# An antibody Fv against excinuclease ABC subunit C

The target is excinuclease ABC subunit C from Candidatus Nealsonbacteria, possibly a single domain of it: MYYIYILRWKRNNQFYIGYTNDLTRRIKQHKRGGCSELIYYEAYQSEKIARQRERKLKYYGSAWRALKKRIIA

The starting binder is an antibody Fv of 233 residues: VH: EVQLVESGGSVVQPGRALRLSCAASGITVSDYDMYWVRQAPGKGLEWLGYIDDEPGDTYYADSVKGRFTISRDNSKNTLYLQMNSLRIEDTAVYYCAKGLDPAVSPFLNMDVWGQGTTVTVSS VL: QSVLTQPRSVSGSPGQSVTISCTGTSSDVGFDFGVSWYQQHPGKAPKFMIYDTSIRESGVPDRFSGSKSGNTASLIISGLQAEDEADYYCSSQLNWFVLVFGGGTQLTVL

Folding the sequences together gives this model.
């Protein structure tokens, strides 16, 4: 499985979009300092599709804004 | 203690190629975003690009895209900058740098720098 | 010309405060990702000072602080000391993939 994931950084409420093939390990790495939280992820069987999704969110502000409206209160 | 040591800088003619190395100690290079930055004599810092820790994709400044290639060799714990089609304006001190621990910040930043290696391109 | 504009030089006397500005050339340049600050003494590699706009790197004296307002980030140095005489660079991301430096500011302590 291949993942895109979204962290929120507690200090400044800043968001980070990431990609990994091992979500548990990568989230544990990011969270060691207690400064962030995982707020969302998507899982894909295809690495290509996961990478396309990551790039769409990162290259196209409208894609990211649309996702934020769905997952952020 | 984290140390980064650049090497391979020399005097070369325009149109030639050169490979710079950045040997790391105190870290595993594949655990961090790793960067190349240059500084021409009397000028400011210019970010050249980086290789991300995962999945190891490379990204470049427009000024060097297509001519420079960043890579790493995990068995040697070493970052590389392959520079092709060198021009006089590529004359600079070249620094490698390490990104912050992803637990501290996953964004682009450079917390530990090498001391630099000098590339001079002249006829 | 950099998309992050810094004054070419600033000066101050020992014990005074100075501010070094870093202004994006448009309202959306760089500040969604935060701003970092680097200090460079002559002949030396840059030193990492501030990240995420206002967070000091470990070992950086608390007389260095960072902030932003609108399209301008600021490095504030209080209680100036002779060793603060250096070049200072801001940096930020243009997007998820690209980082830029400001043009640099030469600080002179008189």
């Amino acid at each position: 499985m291949y993942y895109i994931y979204i962290l929120r950084w507690k200090r400044n409420n800043q968001f980070y979009i990431g990609y990994t093939n091992d979500l548990t390990r990568r989230i544990k790495q990011h969270k060691r300092g207690g400064c962030s939280e995982l707020i969302y992820y998507e899982a894909y069987q295809s690495e290509k599709i996961a990478r396309q999704r990551e790039r769409k969110l990162k290259y196209y502000g409208s894609a990211w804004r649309a996702l934020k409206k769905r997952i952020i209160a | 203690e984290v140390q980064l040591v650049e090497s391979g800088g020399s005097v070369v003619q325009p149109g030639r190629a050169l490979r710079l190395s950045c040997a790391a100690s105190g870290i595993t290079v594949s655990d961090y975003d790793m960067y190349w930055v240059r500084q021409a004599p009397g000028k400011g810092l210019e970010w050249l690009g980086y290789i991300d820790d995962e999945p190891g994709d490379t990204y470049y400044a427009d000024s060097v895209k297509g001519r420079f290639t960043i890579s790493r060799d995990n068995s040697k714990n070493t970052l590389y900058l392959q520079m092709n089609s060198l021009r006089i304006e590529d004359t600079a001190v070249y620094y490698c740098a390490k990104g912050l621990d992803p637990a501290v910040s996953p964004f682009l930043n450079m917390d530990v720098w090498g001391q630099g290696t000098t590339v001079t391109v002249s006829s | 010309q950099s998309v992050l504009t810094q004054p070419r030089s600033v000066s101050g006397s020992p014990g005074q405060s100075v501010t070094i500005s870093c202004t994006g050339t448009s309202s959306d340049v760089g500040f969604d990702f935060g701003v970092s600050w680097y200090q460079q003494h002559p002949g030396k590699a840059p030193k990492f000072m501030i990240y995420d706009t206002s967070i000091r790197e470990s070992g950086v004296p608390d007389r260095f602080s960072g902030s932003k307002s609108g399209n301008t980030a600021s490095l504030i140095i209080s209680g100036l000391q002779a060793e603060d005489e250096a070049d200072y660079y801001c940096s930020s991301q243009l997007n998820w993939f690209v980082l830029v430096f400001g043009g640099g500011t030469q600080l002179t302590v008189l």

The site spans helices, strands and loops of the target and is rich in basic and aromatic residues. In the starting model, the acidic heavy residues D53, E54, D57 and D101 pair with target R26, R25, R51 and R32, respectively. Heavy P106 and F107 and light W96 gather around target Y16, while light F97 lies against target K58 and Y59.

Residues are numbered sequentially along each chain, without an antibody numbering scheme, and binder residues are identified as heavy or light. Each mutant is made from, and compared with, the best design so far, called the incumbent. All structures and binding effects described here are computed, and only experiment could confirm them.

1. Heavy V104A is predicted to be severely damaging. In the incumbent, this CDR-H3 valine only grazes target W9, yet removing two methyl groups leaves a mutant that cannot be placed reliably on the target. So slight a contact does not explain so large a loss. The branched side chain may help to shape the loop that presents heavy P106 and F107, although that is conjecture. The starting design remains the incumbent.

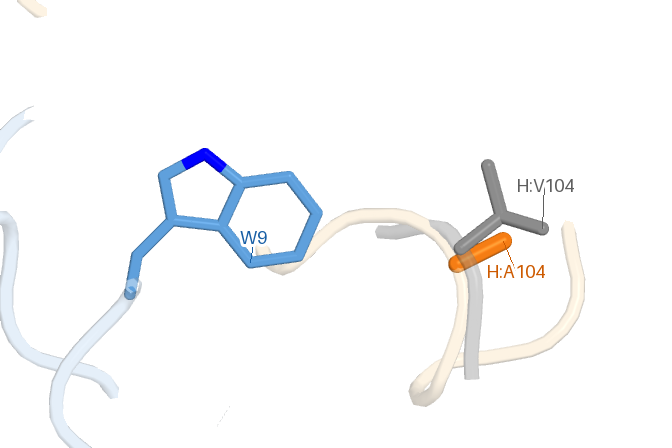
Heavy V104A beside target W9, with the old side chain in gray, the new one in orange and target residues in blue. The close-ups each come from a single predicted structure, whose polar contacts are dashed; the text follows the consensus of the predictions, so the two can differ.

2. With heavy D53Q, predicted binding is greatly reduced. The CDR-H2 aspartate forms a salt bridge with R26 on a target helix. Glutamine can still make hydrogen bonds, but it is neutral and one carbon longer, and the mutant has no dependable bound arrangement. Loss of the charge pair is the likeliest cause, though the added length may contribute. The aspartate is kept.

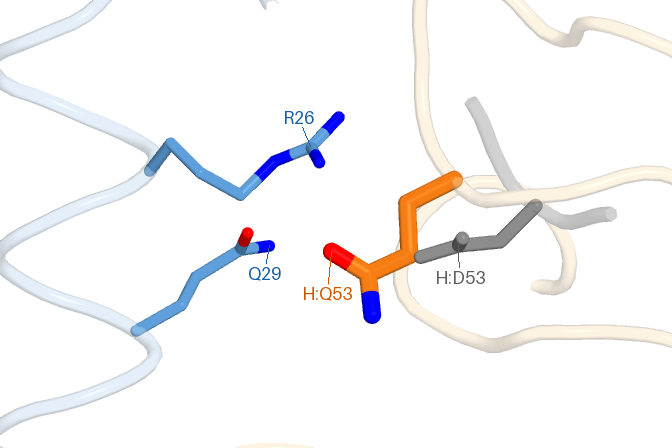
Heavy D53Q with target R26 and Q29.

3. Light W96S sharply reduces predicted binding. The tryptophan, in CDR-L3, rests against target Y16 and I17 on a strand and K58 on a helix. Serine offers little of that surface, and the model no longer settles on a trustworthy complex. A reasonable inference is that so short a side chain cannot span the space among these residues. The edit is discarded.

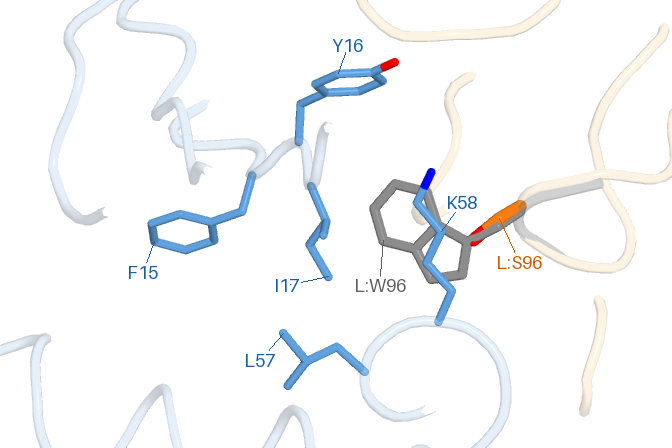
Light W96S, overlaid on the earlier design's pose, with target F15, Y16, I17, L57 and K58.

4. Heavy D57W is predicted to be highly damaging. The incumbent's aspartate, in CDR-H2, makes a salt bridge with target R51. Tryptophan can stack against arginine in some settings, but here it both removes the countercharge and adds a large ring system. The mutant's position on the target is too uncertain to separate these two effects. The incumbent stands.

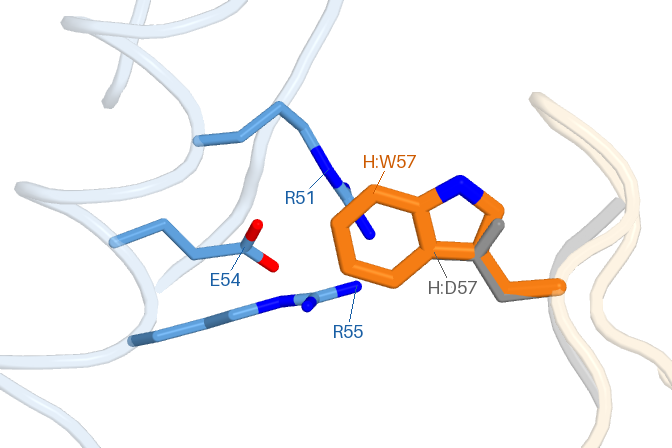
Heavy D57W, superimposed on the earlier design's pose, with target R51, E54 and R55.

5. Predicted binding is reduced by heavy F107Y. This CDR-H3 phenylalanine lies against target Q14 and Y16, and tyrosine differs from it only by a hydroxyl at the tip of the ring. Even so, no reliable complex emerges. The hydroxyl may lack room, or may be shielded from water without finding a hydrogen-bonding partner. Phenylalanine stays.

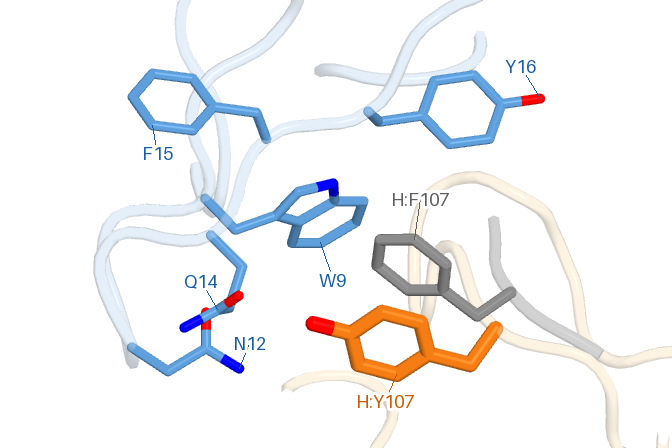
Heavy F107Y among target W9, N12, Q14, F15 and Y16.

6. Light W96Q improves predicted binding. Glutamine preserves the tryptophan's contacts with target Y16, I17 and K58 and also reaches target Y60. It forms hydrogen bonds to Y60 and to the backbone of I17, while its own backbone bonds to that of K58. Nearby, heavy F107 gains contact with target W9 and F15, although heavy D57 now sits close to the like-charged target E54.

Taken with the serine mutant, this suggests that the position rewards reach and well-placed polar groups more than aromatic bulk. An amide on a flexible chain can lie against its neighbors and still satisfy a backbone group on a strand. The mutant becomes the incumbent.

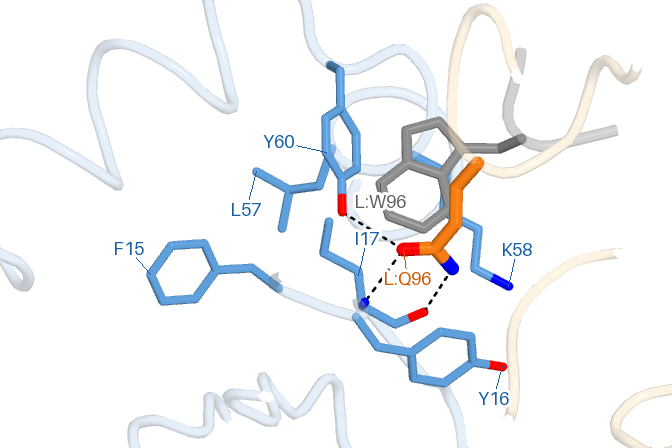
Light W96Q with target F15, Y16, I17, L57, K58 and Y60.

7. Under light Q96N, predicted binding is greatly reduced. Asparagine carries the same amide as glutamine on a chain shorter by one methylene. The incumbent's contacts with target Y16, I17, K58 and Y60 give way to a complex that cannot be modelled with confidence. Hydrogen bonds depend closely on distance and angle, so the amide probably falls short of partners such as the I17 backbone. Both short residues tried here fare poorly, and glutamine is retained.

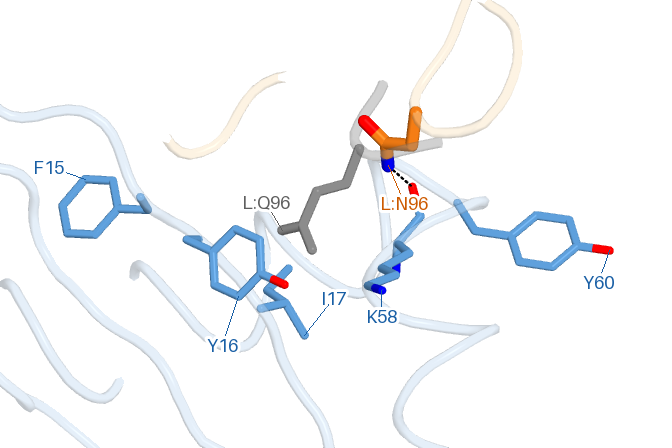
Light Q96N with target F15, Y16, I17, K58 and Y60.

8. Heavy P55S is predicted to be advantageous. The CDR-H2 proline sits against target Y19 and R51. Serine maintains the contact with Y19 and exchanges the packing against R51 for a hydrogen bond made through its own backbone. Proline's ring restricts the main chain, so replacing it may let the loop turn a backbone group toward the arginine. The edit is carried forward together with light W96Q.

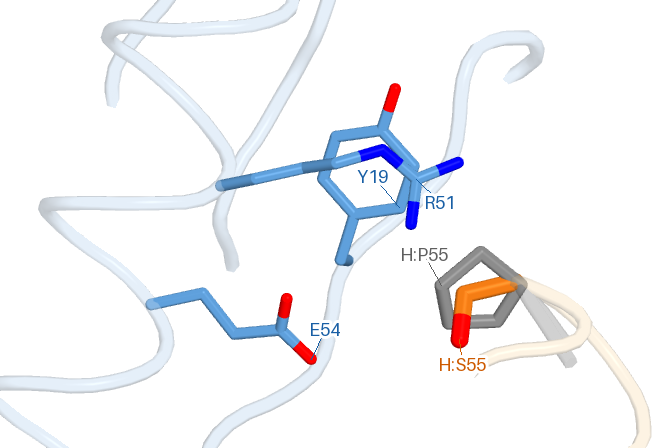
Heavy P55S beside target Y19, R51 and E54.

9. Predicted binding is improved by light F97V. Valine touches the same target residues as phenylalanine, K58 and Y59, so the differences in contacts lie elsewhere. Heavy D52 gains a salt bridge with target K58, at the price of approaching target E54, and heavy D57 comes to rest against target R55. Heavy F107 loses contact with target Q14, and hydrogen bonds from light D52 to target N12 and from light S54 to target R11 disappear.

The smaller CDR-L3 side chain may allow the Fv to shift, bringing the acidic CDR-H2 closer to the basic helix. This mutant takes over as the incumbent.

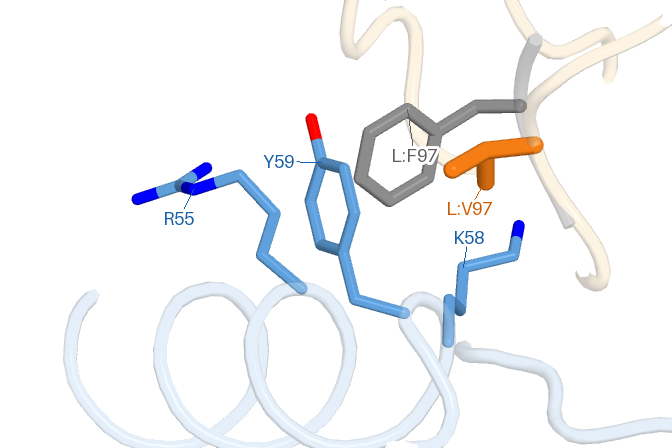
Light F97V with target R55, K58 and Y59.

10. Light D32G leaves predicted binding essentially unchanged. In the incumbent, this CDR-L1 aspartate lies against target Q14 and has no salt bridge. Glycine merely brushes target N12 and Q14. The side chain thus appears to contribute little, in contrast to the charge-paired aspartates at heavy positions 53 and 57. With no clear gain, the edit is not adopted.

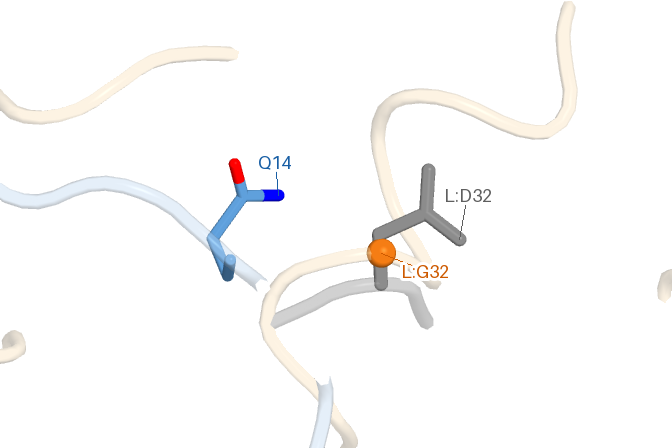
Light D32G near target Q14.

11. Heavy A103S is predicted to be tolerated, with no appreciable gain or loss. Alanine and serine at this CDR-H3 position both rest against target R32, and the added hydroxyl makes no new hydrogen bond to the target. Either small side chain seems sufficient for this contact. The incumbent keeps its alanine.

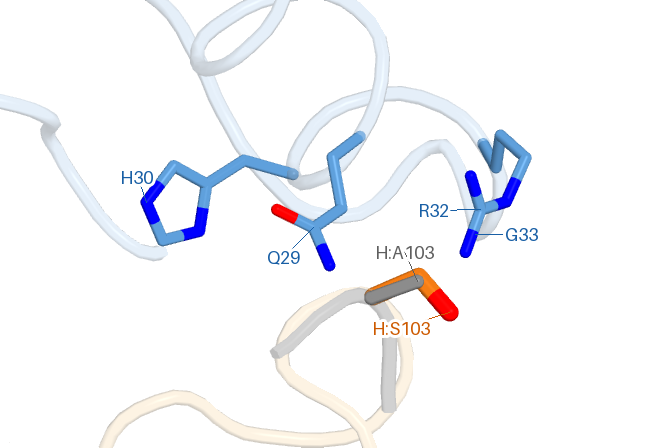
Heavy A103S with target Q29, H30, R32 and G33.

12. Heavy S55R greatly reduces predicted binding. Arginine touches target Y19 and R51 and forms a salt bridge with target E47, but it gives up serine's backbone hydrogen bond to R51 and places a positive charge beside that residue. Farther off, heavy D57, heavy P102 and light D32 lose their packing against target R55, Q29 and Q14, respectively. Meanwhile, the three contacts lost with light F97V return.

Repulsion and bulk near target R51 probably outweigh these gains. A new salt bridge has to be judged along with the other charges around it. Serine stays.

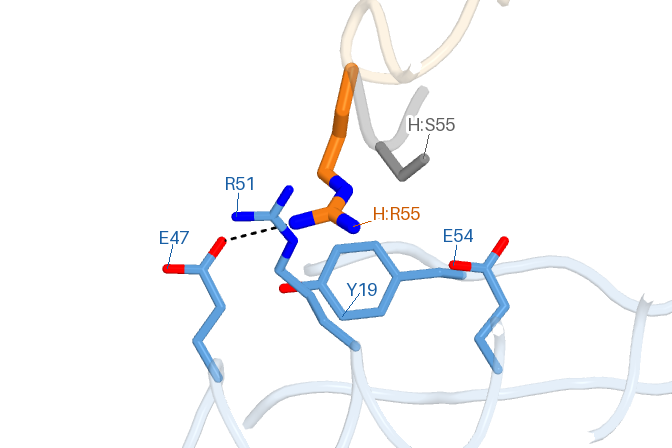
Heavy S55R among target Y19, E47, R51 and E54.

13. With heavy S55G, predicted binding is reduced. Glycine retains the backbone hydrogen bond to target R51 but has no side chain to meet target Y19, and heavy D57 loses its packing against target R55. The backbone bond alone is evidently not enough, and glycine may also make the loop too flexible. Of the four residues examined here, only serine combines that bond with the Y19 contact, and it remains in place.

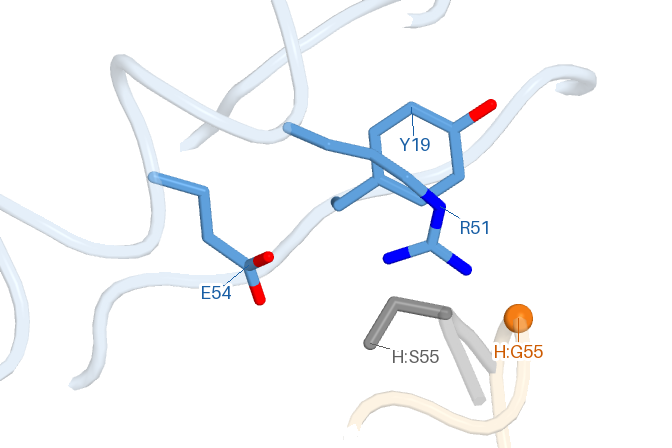
Heavy S55G beside target Y19, R51 and E54.

14. Heavy P106V is predicted to be damaging. Like proline, valine lies against target W9 and Y16. However, the adjacent heavy F107 loses its contact with Y16, and heavy D57 its packing against target R55, while light S54 regains a hydrogen bond to target R11. Proline may hold CDR-H3 in a shape that presents the phenylalanine to the target's aromatic residues. The proline is kept.

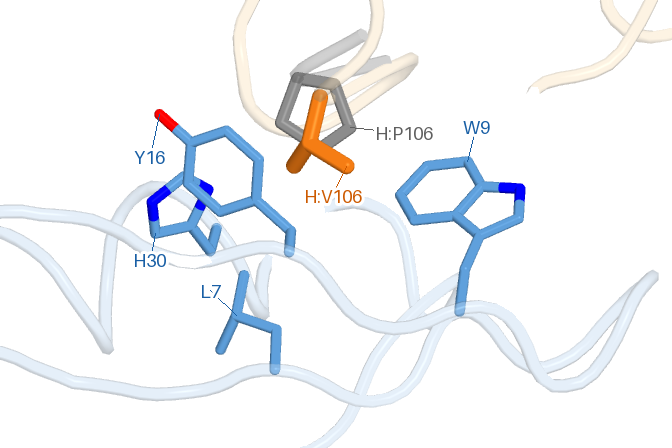
Heavy P106V with target L7, W9, Y16 and H30.

15. Predicted binding is strongly reduced by heavy E54L. In the incumbent, this CDR-H2 glutamate forms a hydrogen bond with target T20 and salt bridges with target R25 and R26, and it lies against T20 and R26. Leucine preserves the packing but none of the polar interactions. Heavy D57 again loses its packing against target R55. Since the local steric contacts survive, the carboxylate is most likely what makes this position valuable. The edit is set aside.

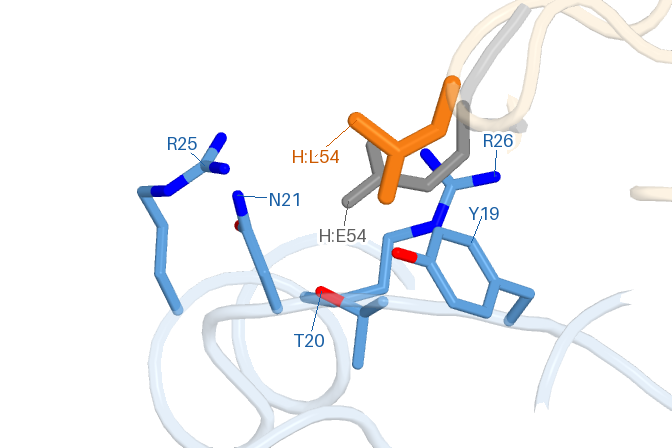
Heavy E54L with target Y19, T20, N21, R25 and R26.

16. For light V98T, predicted binding is about the same. Neither valine nor the similarly shaped threonine at this CDR-L3 position makes a persistent contact with the target. Light S54 gains a hydrogen bond to target R11, and heavy D57 loses its packing against target R55. Because that packing can vanish at no evident net cost, it is a weak explanation for the losses in earlier mutants. The incumbent is retained.

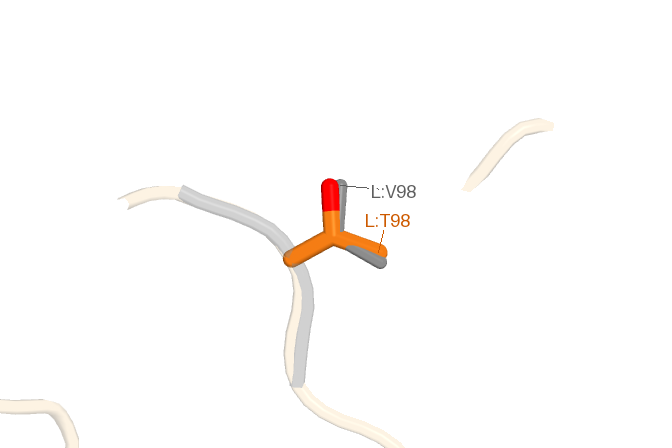
Light V98T, with no target residue near enough to be drawn.

The best design is the ninth mutant, which carries light W96Q/F97V and heavy P55S. Its interface is modelled with confidence, and its predicted binding is greatly improved over that of the starting Fv.

Its sequence is: VH: EVQLVESGGSVVQPGRALRLSCAASGITVSDYDMYWVRQAPGKGLEWLGYIDDESGDTYYADSVKGRFTISRDNSKNTLYLQMNSLRIEDTAVYYCAKGLDPAVSPFLNMDVWGQGTTVTVSS VL: QSVLTQPRSVSGSPGQSVTISCTGTSSDVGFDFGVSWYQQHPGKAPKFMIYDTSIRESGVPDRFSGSKSGNTASLIISGLQAEDEADYYCSSQLNQVVLVFGGGTQLTVL

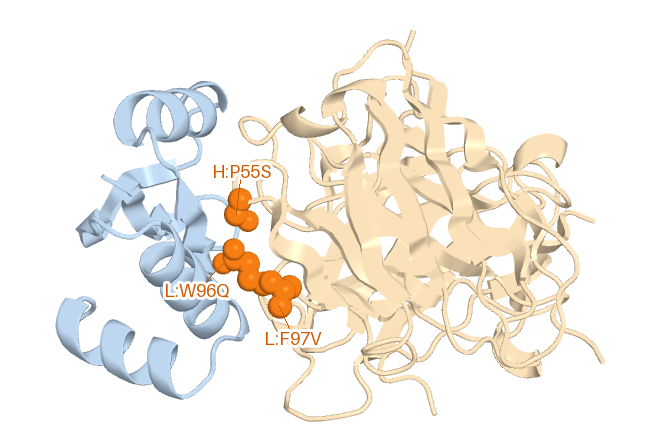
The final complex, with the target in pale blue, the binder in pale orange and the side chains that differ from the start as orange spheres.

The predictions favor a binder that meets this target's basic residues with carboxylates. Heavy D53 pairs with target R26, heavy E54 with R25 and R26, and heavy D57 with R51 and R55, and each neutral replacement tried at these positions is predicted to be very damaging. Heavy D52 and D101 add salt bridges to target K58 and R32, though neither was varied. At heavy 55, a small serine is preferred, touching target Y19 while its backbone bonds to target R51.

Against target W9 and Y16, the models favor proline at heavy 106 and phenylalanine at heavy 107, with valine kept at heavy 104. Light 96 does best with glutamine, which can reach the backbone of target I17, and light 97 with a compact valine against target K58 and Y59. Light 32, light 98 and heavy 103 each tolerate the one substitution tried. The changes to avoid, on these predictions, are removing the paired CDR-H2 charges, putting a bulky cation beside target R51, shortening the side chain at light 96 or heavy 104, and loosening the backbone at heavy 106 or adding a hydroxyl at heavy 107.